Researcher: The target is a high-potential iron-sulfur protein from Chitinibacteraceae, and the binder is an antibody Fv facing a site made of loops and helices.

Target sequence: MPTRRTFLLQTLPAASLAMVLARVVRAEDPLLAESDPDAIKLSYVADASKVDKARHPSYAAGQRCDTCELYNPPANSATGACSLIKGKQVAGAGWCDQYVP

Starting design: VH: EVQLVESGGGLVQPGGSLRLSCAASGFTLGNFPMNWVRQAPGKGLEWVGEIGDEDDDDTTHYAESVKGRFTISRDDSKNSLYLQMNSLKTEDTAVYYCARRFEVYSPDGVPSIKYDPWGQGTTVTVSS VL: DIVMTQTPLSLSVTPGQPASISCKSSQSLLYNGVVTYLNWVLQKPGQSPQRLIYEASKRASGVPDRFSGSGSGTDFTLKISRVEAEDVGVYYCMQTLESLTFGQGTKLEIK

Folding the sequences together gives this model.
Amino acid sequence: MPTRRTFLLQTLPAASLAMVLARVVRAEDPLLAESDPDAIKLSYVADASKVDKARHPSYAAGQRCDTCELYNPPANSATGACSLIKGKQVAGAGWCDQYVP
Amino acid sequence: EVQLVESGGGLVQPGGSLRLSCAASGFTLGNFPMNWVRQAPGKGLEWVGEIGDEDDDDTTHYAESVKGRFTISRDDSKNSLYLQMNSLKTEDTAVYYCARRFEVYSPDGVPSIKYDPWGQGTTVTVSS
Amino acid sequence: DIVMTQTPLSLSVTPGQPASISCKSSQSLLYNGVVTYLNWVLQKPGQSPQRLIYEASKRASGVPDRFSGSGSGTDFTLKISRVEAEDVGVYYCMQTLESLTFGQGTKLEIK
Repeated sequence: MPTRRTFLLQTLPAASLAMVLARVVRAEDPLLAESDPDAIKLSYVADASKVDKARHPSYAAGQRCDTCELYNPPANSATGACSLIKGKQVAGAGWCDQYVP
Repeated sequence: EVQLVESGGGLVQPGGSLRLSCAASGFTLGNFPMNWVRQAPGKGLEWVGEIGDEDDDDTTHYAESVKGRFTISRDDSKNSLYLQMNSLKTEDTAVYYCARRFEVYSPDGVPSIKYDPWGQGTTVTVSS
Repeated sequence: DIVMTQTPLSLSVTPGQPASISCKSSQSLLYNGVVTYLNWVLQKPGQSPQRLIYEASKRASGVPDRFSGSGSGTDFTLKISRVEAEDVGVYYCMQTLESLTFGQGTKLEIK
């Protein structure tokens, strides 16, 4: 069974495409601040080279939002959507503790 | 490394109850919808149910064959998923797996659905 | 429920030779003209399922390029261009358009 978000897309009338489009982060959407509660929950940093490896021993070189399966940037953008973050962009050079290779 | 480990399986008589656990490591379980899937001996895979992530207020969905008998829950403090199975039937005999669900957005913004990782499974036998 | 039908249910292949598995769904898995919610998973002997193909044709990370998926609508095919010993196991198609359902499985063996 899909989640509520995916399930709603599948069970809504013809307007369900509007919910899919609402998940597409636009280039004008604000960047996720590292101080944002959503960022803190994910241990998000905008620059993966600044990850505190002592606090995050699972971090490895090459782990970045732009190599994460959850990341979807607009064309030619250094920032993009993450499926765990609503209404904000994340830095492609960033990282979080929910990285999916 | 991300990992799911099921436990709590065993032998139980019809009409009995059993609670399965699925412990997650390497990721925060509450950030993802979580699923139970089972496999009867010599048979294929059968979906049992799903619990949504924390943003979905832990909404649950169940296969018709288990509705009213099975309850999925999550304990975020233990990073664990549970399946409470009541009124067990011989047809419930199976290996039970937990699996994480996540979405990947394509350039056109329509989500693709993936299930990964899967646990190793725990065996439930319902027999008189 | 969406019924998934696999053929064949058992397949015995000489190493190095191709294999092909068919999956048919009782209704279209194409969503919004864009995404096809069809996946293939492999369950190796004594192991849990692992993903191979998503969106009918996209290989999951770490899956060798000898695996390919094709098809749309209701008819899908998984192909292995050169079967290797490590490919033995049971292959399932599954749909993620609504409540998960799986094909019956195709057992691949080396002869």

Modeller: The structures are modelled, so every effect on binding is a prediction, not a measurement. Numbering is sequential along each chain, not by an antibody scheme. Binder residues carry HC (heavy chain) or LC (light chain); unprefixed residues are the target's.

At the start, HC Phe32 and HC Phe102 cover a nonpolar patch of Leu70, Leu84 and Val100. Salt bridges tie HC Glu54 to Lys41, HC Glu103 to Arg23, and both HC Lys114 and LC Arg51 to Glu69.

Researcher: What happens in the first round, with HC D55K and HC R100Y?

Modeller: HC Asp55 grazes Lys86, and HC Arg100 grazes Val100. The variant is predicted to bind more weakly, so the start remains the working design. No reliable pose emerges, though lysine beside Lys86 could bring charge repulsion.

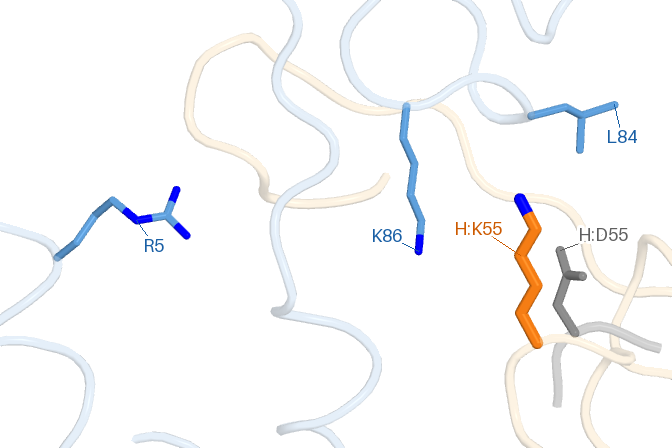
HC D55K is shown with Arg5, Leu84 and Lys86, the old side chain gray, the new orange and target residues blue. Only one of the repeated predictions is pictured each time, with dashes for its possible hydrogen bonds; only those that persist from model to model count as bonds in the text.

Researcher: And HC P33V with HC V104T?

Modeller: HC Pro33 in CDR-H1 has no stable contact, while HC Val104 in CDR-H3 rests against Glu69. Predicted binding is about the same, and neither swap is kept. The pose shifts, with the new valine unengaged and threonine only brushing Glu69.

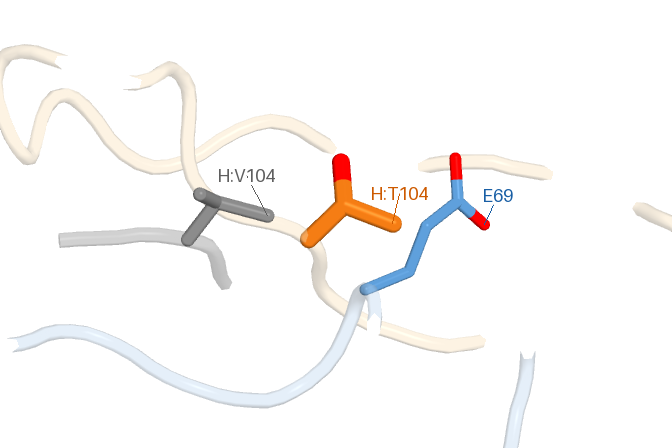
HC V104T is shown with Glu69.

Researcher: What about HC P33Q with HC S106N?

Modeller: The proline is unengaged, and HC Ser106 has a backbone hydrogen bond with Asn72. The prediction holds level, so the working design stands. Glutamine skims Arg4 and asparagine skims Asn72, suggesting that bond is dispensable here.

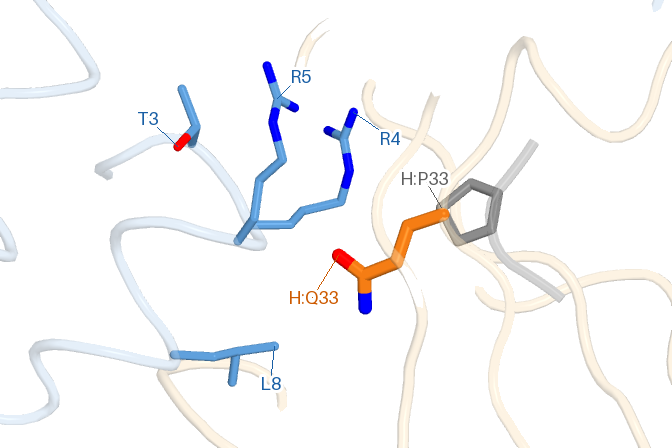
HC P33Q appears with Thr3, Arg4, Arg5 and Leu8.

Researcher: How do HC Y105L and LC E98W fare?

Modeller: HC Tyr105 lies against Arg23, Asn72 and Ser83; LC Glu98 in CDR-L3 has no regular partner. There is no clear predicted change, and both are dropped. In a shifted pose, leucine touches only lightly while tryptophan meets Pro13 and Ala14, perhaps trading one packing surface for another.

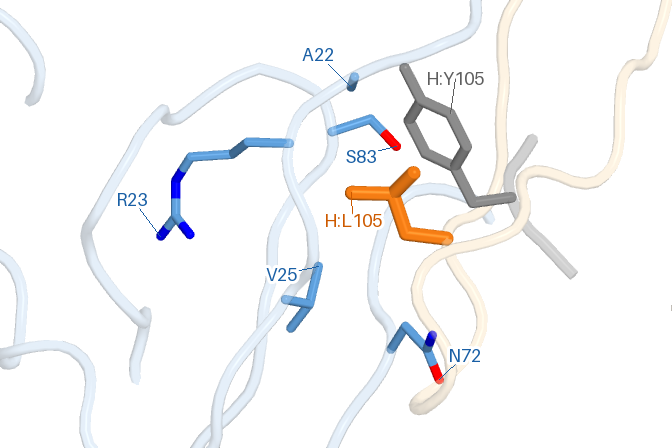
HC Y105L appears with Ala22, Arg23, Asn72 and Ser83.

Researcher: And HC E50P with LC L97Y?

Modeller: HC Glu50 just reaches Thr3, and LC Leu97 just reaches Gln10. This is an equivalent predicted binder and is set aside. The pose moves, putting proline against Phe7 and tyrosine near Leu9 and Pro13, without evident net benefit.

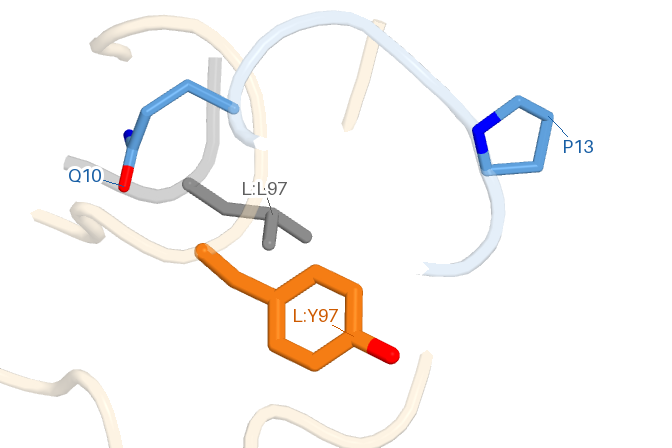
LC L97Y is drawn with Gln10 and Pro13.

Researcher: What comes of HC N31W with HC Y115L?

Modeller: HC Asn31 in CDR-H1 hydrogen-bonds to Gln98; HC Tyr115 has no lasting contact. The pair is predicted to bind more tightly and enters the working design. Tryptophan spreads across Lys41, Leu42, Leu84 and Gln98, although the pose shifts and HC Glu54 loses its bridge to Lys41. The leucine stays unengaged. Burying nonpolar surface under the ring is a plausible reason, but neither swap is tested alone.

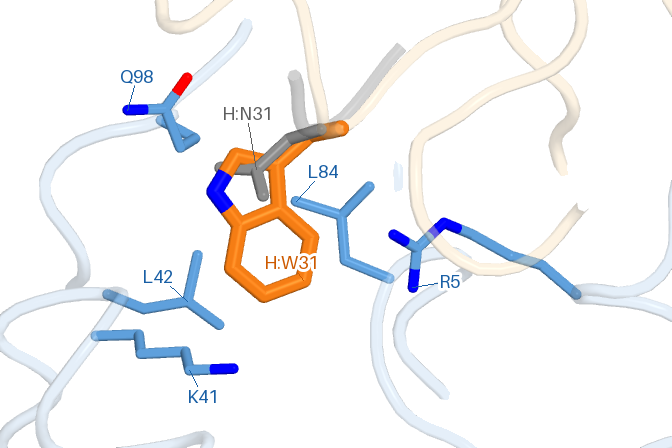
HC N31W is drawn with Lys41, Leu42, Leu84 and Gln98.

Researcher: What about HC I113Y with LC S61K?

Modeller: Neither HC Ile113 in CDR-H3 nor LC Ser61 in CDR-L2 consistently touches the target. The result is a predicted gain, and both carry forward. In an adjusted pose, tyrosine sits against Pro2 and lysine brushes Glu69 and Pro101. Longer reach may help, as may positive charge near Glu69.

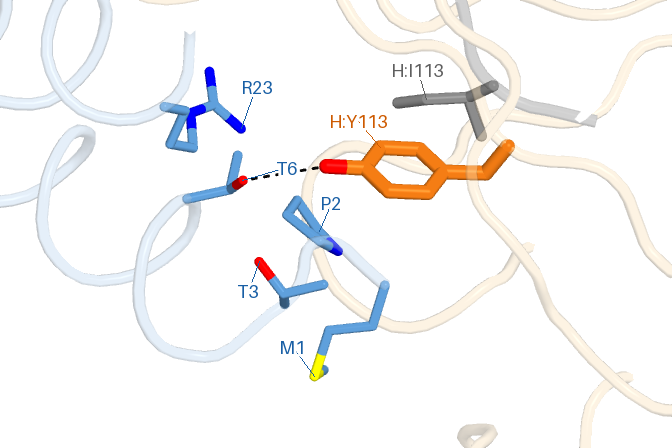
HC I113Y is shown with Met1, Pro2, Thr3 and Thr6.

Researcher: And HC R101G with HC E103P, both in CDR-H3?

Modeller: HC Arg101 now lies against Met1 and hydrogen-bonds to its backbone; HC Glu103 packs and hydrogen-bonds with Thr3. This is a poorer predicted binder and is discarded. Glycine makes no steady contact, proline has a backbone bond with Ser83, and the shifted pose separates HC Phe102 from Val100. Lost contacts and altered loop flexibility could both contribute.

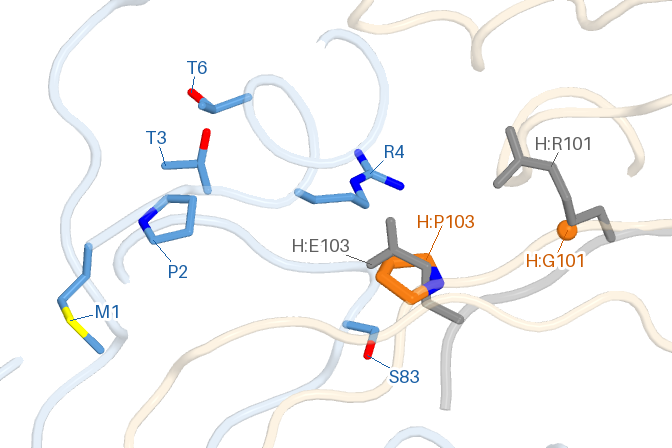
HC E103P and HC R101G appear with Met1, Thr3 and Ser83.

Researcher: How about HC E103S with LC L97S?

Modeller: The glutamate holds Thr3, and LC Leu97 grazes Pro2. Predicted binding hardly moves, so neither stays. After a shift, HC Ser103 has a backbone bond with Ser83, LC Ser97 skims Thr11, and HC Tyr113 gains Thr6, possibly offsetting the lost Thr3 contact.

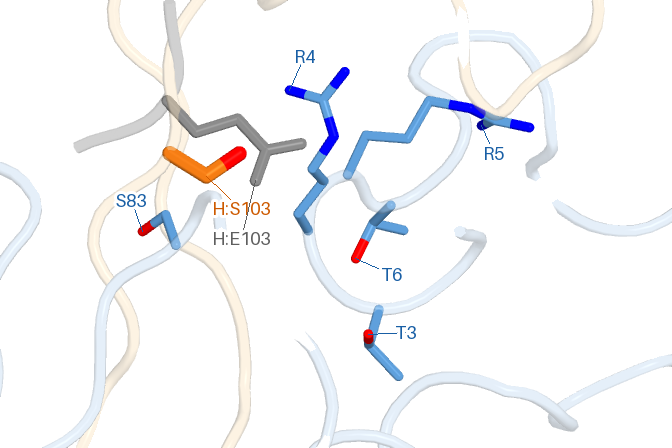
HC E103S appears with Thr3, Thr6 and Ser83.

Researcher: What do HC W31L and HC E103T do?

Modeller: They replace the ring covering Lys41, Leu42, Leu84 and Gln98, and the glutamate on Thr3. The prediction is comparable, leaving the working design unchanged. The pose shifts, with leucine keeping Leu84 and Gln98 and threonine brushing Glu69, Leu70 and Ser83. A smaller hydrophobic side chain may therefore suffice at HC 31.

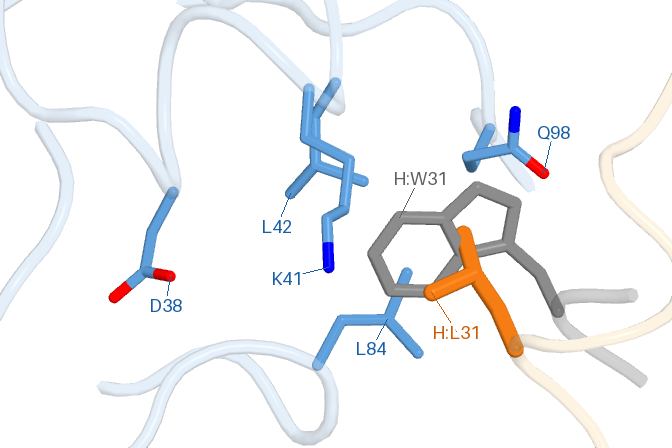
HC W31L is drawn with Lys41, Leu42, Leu84 and Gln98.

Researcher: And HC P33A with HC E54W?

Modeller: Neither HC Pro33 nor HC Glu54 in CDR-H2 has a steady partner at this stage. The variant is a better predicted binder and becomes the working design. Alanine stays unengaged, while tryptophan lies against Leu84 and Lys86 and hydrogen-bonds to the Ser83 backbone. The pose shifts: HC Asp55 gains a salt bridge to Arg23, while HC Phe32 leaves Leu84 and HC Tyr105 leaves Ser83. Tryptophan probably suits this loop by combining a broad face with a hydrogen-bond donor, though removing the proline may contribute.

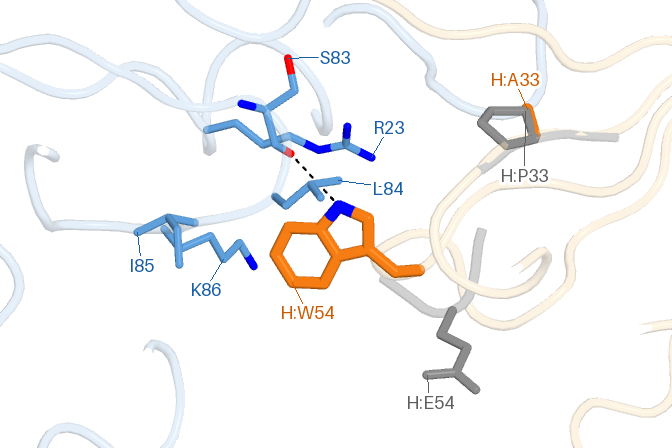
HC E54W and HC P33A appear with Arg23, Ser83, Leu84 and Lys86, the old binder overlaid on the new pose.

Researcher: What follows from HC F27D with LC Y31H?

Modeller: HC Phe27 grazes Gln98, and LC Tyr31 in CDR-L1 rests on Leu17. The predicted loss is large, and both are rejected. Aspartate still grazes Gln98, while histidine meets Leu9 and Gln10. HC Tyr113 gains Thr6, but LC Lys61 loses a hydrogen bond to the Thr67 backbone. These contacts hardly explain the size of the loss; the phenylalanine may support CDR-H1's shape.

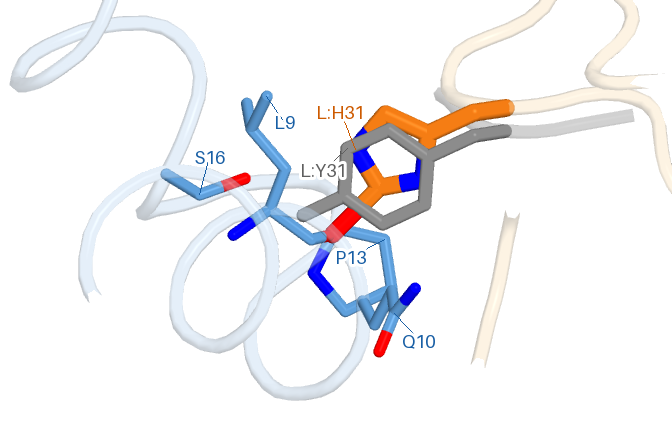
LC Y31H appears with Leu9 and Gln10, the old binder overlaid on the new pose.

Researcher: And HC E103Q with LC E98Q?

Modeller: HC Glu103 now has a salt bridge to Arg23 and a backbone bond with Ser83; LC Glu98 is unengaged. The pair is predicted to bind more weakly and is dropped. HC Gln103 keeps only the backbone bond, and LC Gln98 finds no partner. Neutralizing the bridge is a likely cause, though the pose also shifts, adding some packing but breaking hydrogen bonds to Asn72 and Thr67.

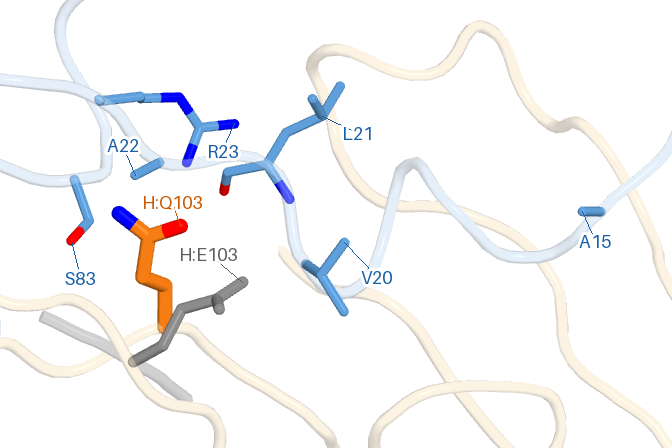
HC E103Q is shown with Arg23 and Ser83.

Researcher: How do HC W54F and HC R101W fare?

Modeller: HC Trp54 engages Ser83, Leu84 and Lys86, whereas HC Arg101 no longer has a stable contact. This is a far poorer predicted binder, so the working design stands. Neither new ring engages in the shifted pose, and those Asn72 and Thr67 bonds break again. Phenylalanine lacks tryptophan's donor and breadth, but bulk at HC 101 could also disturb CDR-H3.

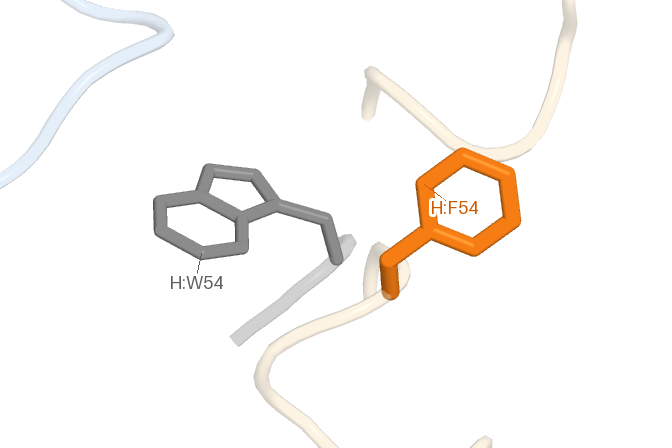
HC W54F is shown with the old binder overlaid on the new pose and no target residue near enough to draw.

Researcher: What about HC W54D with LC S99G?

Modeller: The tryptophan holds that same loop, and LC Ser99 has no regular partner. A predicted loss results, and neither is kept. The pose shifts, aspartate is unengaged, and glycine skims Phe7 and Gln10. HC Asp55 loses Arg23 while HC Asp53 pairs with Arg4. A short acid presumably cannot replace the ring's packing.

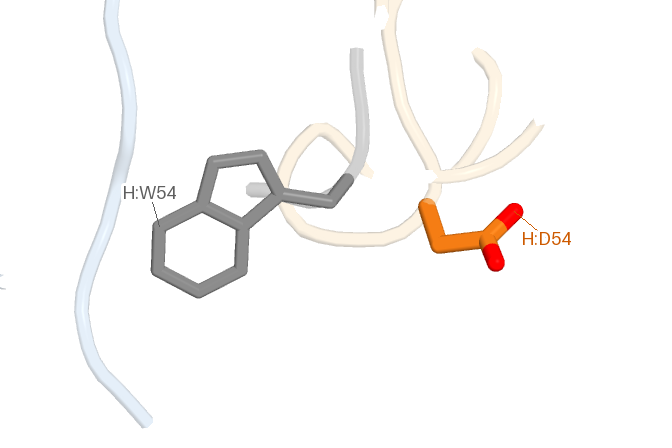
HC W54D is shown with the old binder overlaid on the new pose and no target residue within drawing range.

Researcher: And HC D56V with HC Y105H?

Modeller: HC Asp56 has no steady contact; HC Tyr105 leans on Arg23 and has a backbone bond with Asn72. Predicted binding is much the same, and neither carries forward. Despite a shift, valine stays unengaged and histidine lies against Arg23 and Asn72, so another ring seems tolerable.

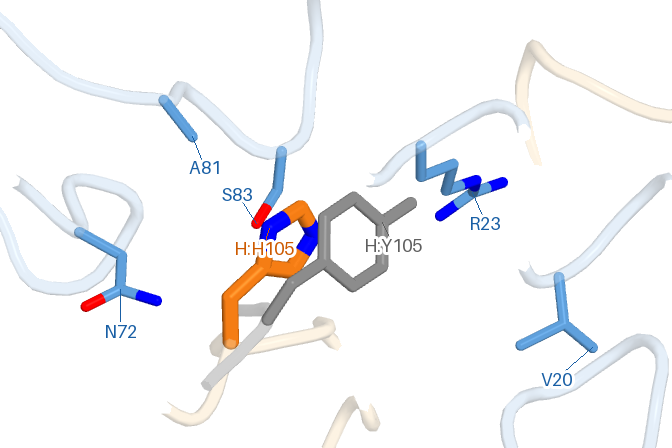
HC Y105H is drawn with Arg23, Asn72 and Ser83.

Researcher: Which design is best overall?

Modeller: The one carrying HC N31W, HC P33A, HC E54W, HC I113Y, HC Y115L and LC S61K. It is predicted to bind far more tightly than the start, with moderate confidence in the modelled interface.

Final design: VH: EVQLVESGGGLVQPGGSLRLSCAASGFTLGWFAMNWVRQAPGKGLEWVGEIGDWDDDDTTHYAESVKGRFTISRDDSKNSLYLQMNSLKTEDTAVYYCARRFEVYSPDGVPSYKLDPWGQGTTVTVSS VL: DIVMTQTPLSLSVTPGQPASISCKSSQSLLYNGVVTYLNWVLQKPGQSPQRLIYEASKRAKGVPDRFSGSGSGTDFTLKISRVEAEDVGVYYCMQTLESLTFGQGTKLEIK

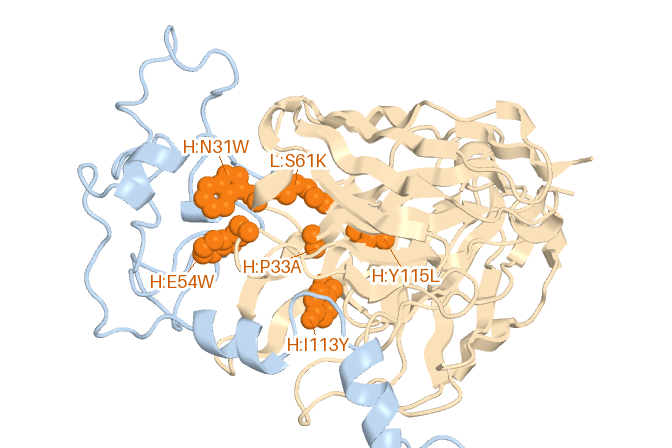
The whole final complex shows the target in pale blue, the binder in pale orange and changed side chains as orange spheres.

Researcher: What does this target want from a binder?

Modeller: Because swaps come in pairs, individual roles are inferred. The predictions favor nonpolar packing around Leu84: tryptophan or leucine at HC 31, and tryptophan at HC 54, which also bonds to Ser83. HC Phe32, HC Phe102 and HC Val104 cover Leu70, while HC Thr28 hydrogen-bonds to Gln98.

They also favor complementary charges: acids at HC 53, HC 55 and HC 103 facing Arg23, and HC Lys114 and LC Arg51 facing Glu69. Lysine at LC 61 adds hydrogen bonds to the Thr67 and Pro101 backbones. HC 105 is more forgiving, as is HC 103 when it is not bridging Arg23.

The predictions disfavor pairs that neutralize that bridge, reverse the charge at HC 55, replace HC Trp54, put glycine and proline at HC 101 and HC 103, or exchange HC Phe27 and LC Tyr31 for smaller polar residues.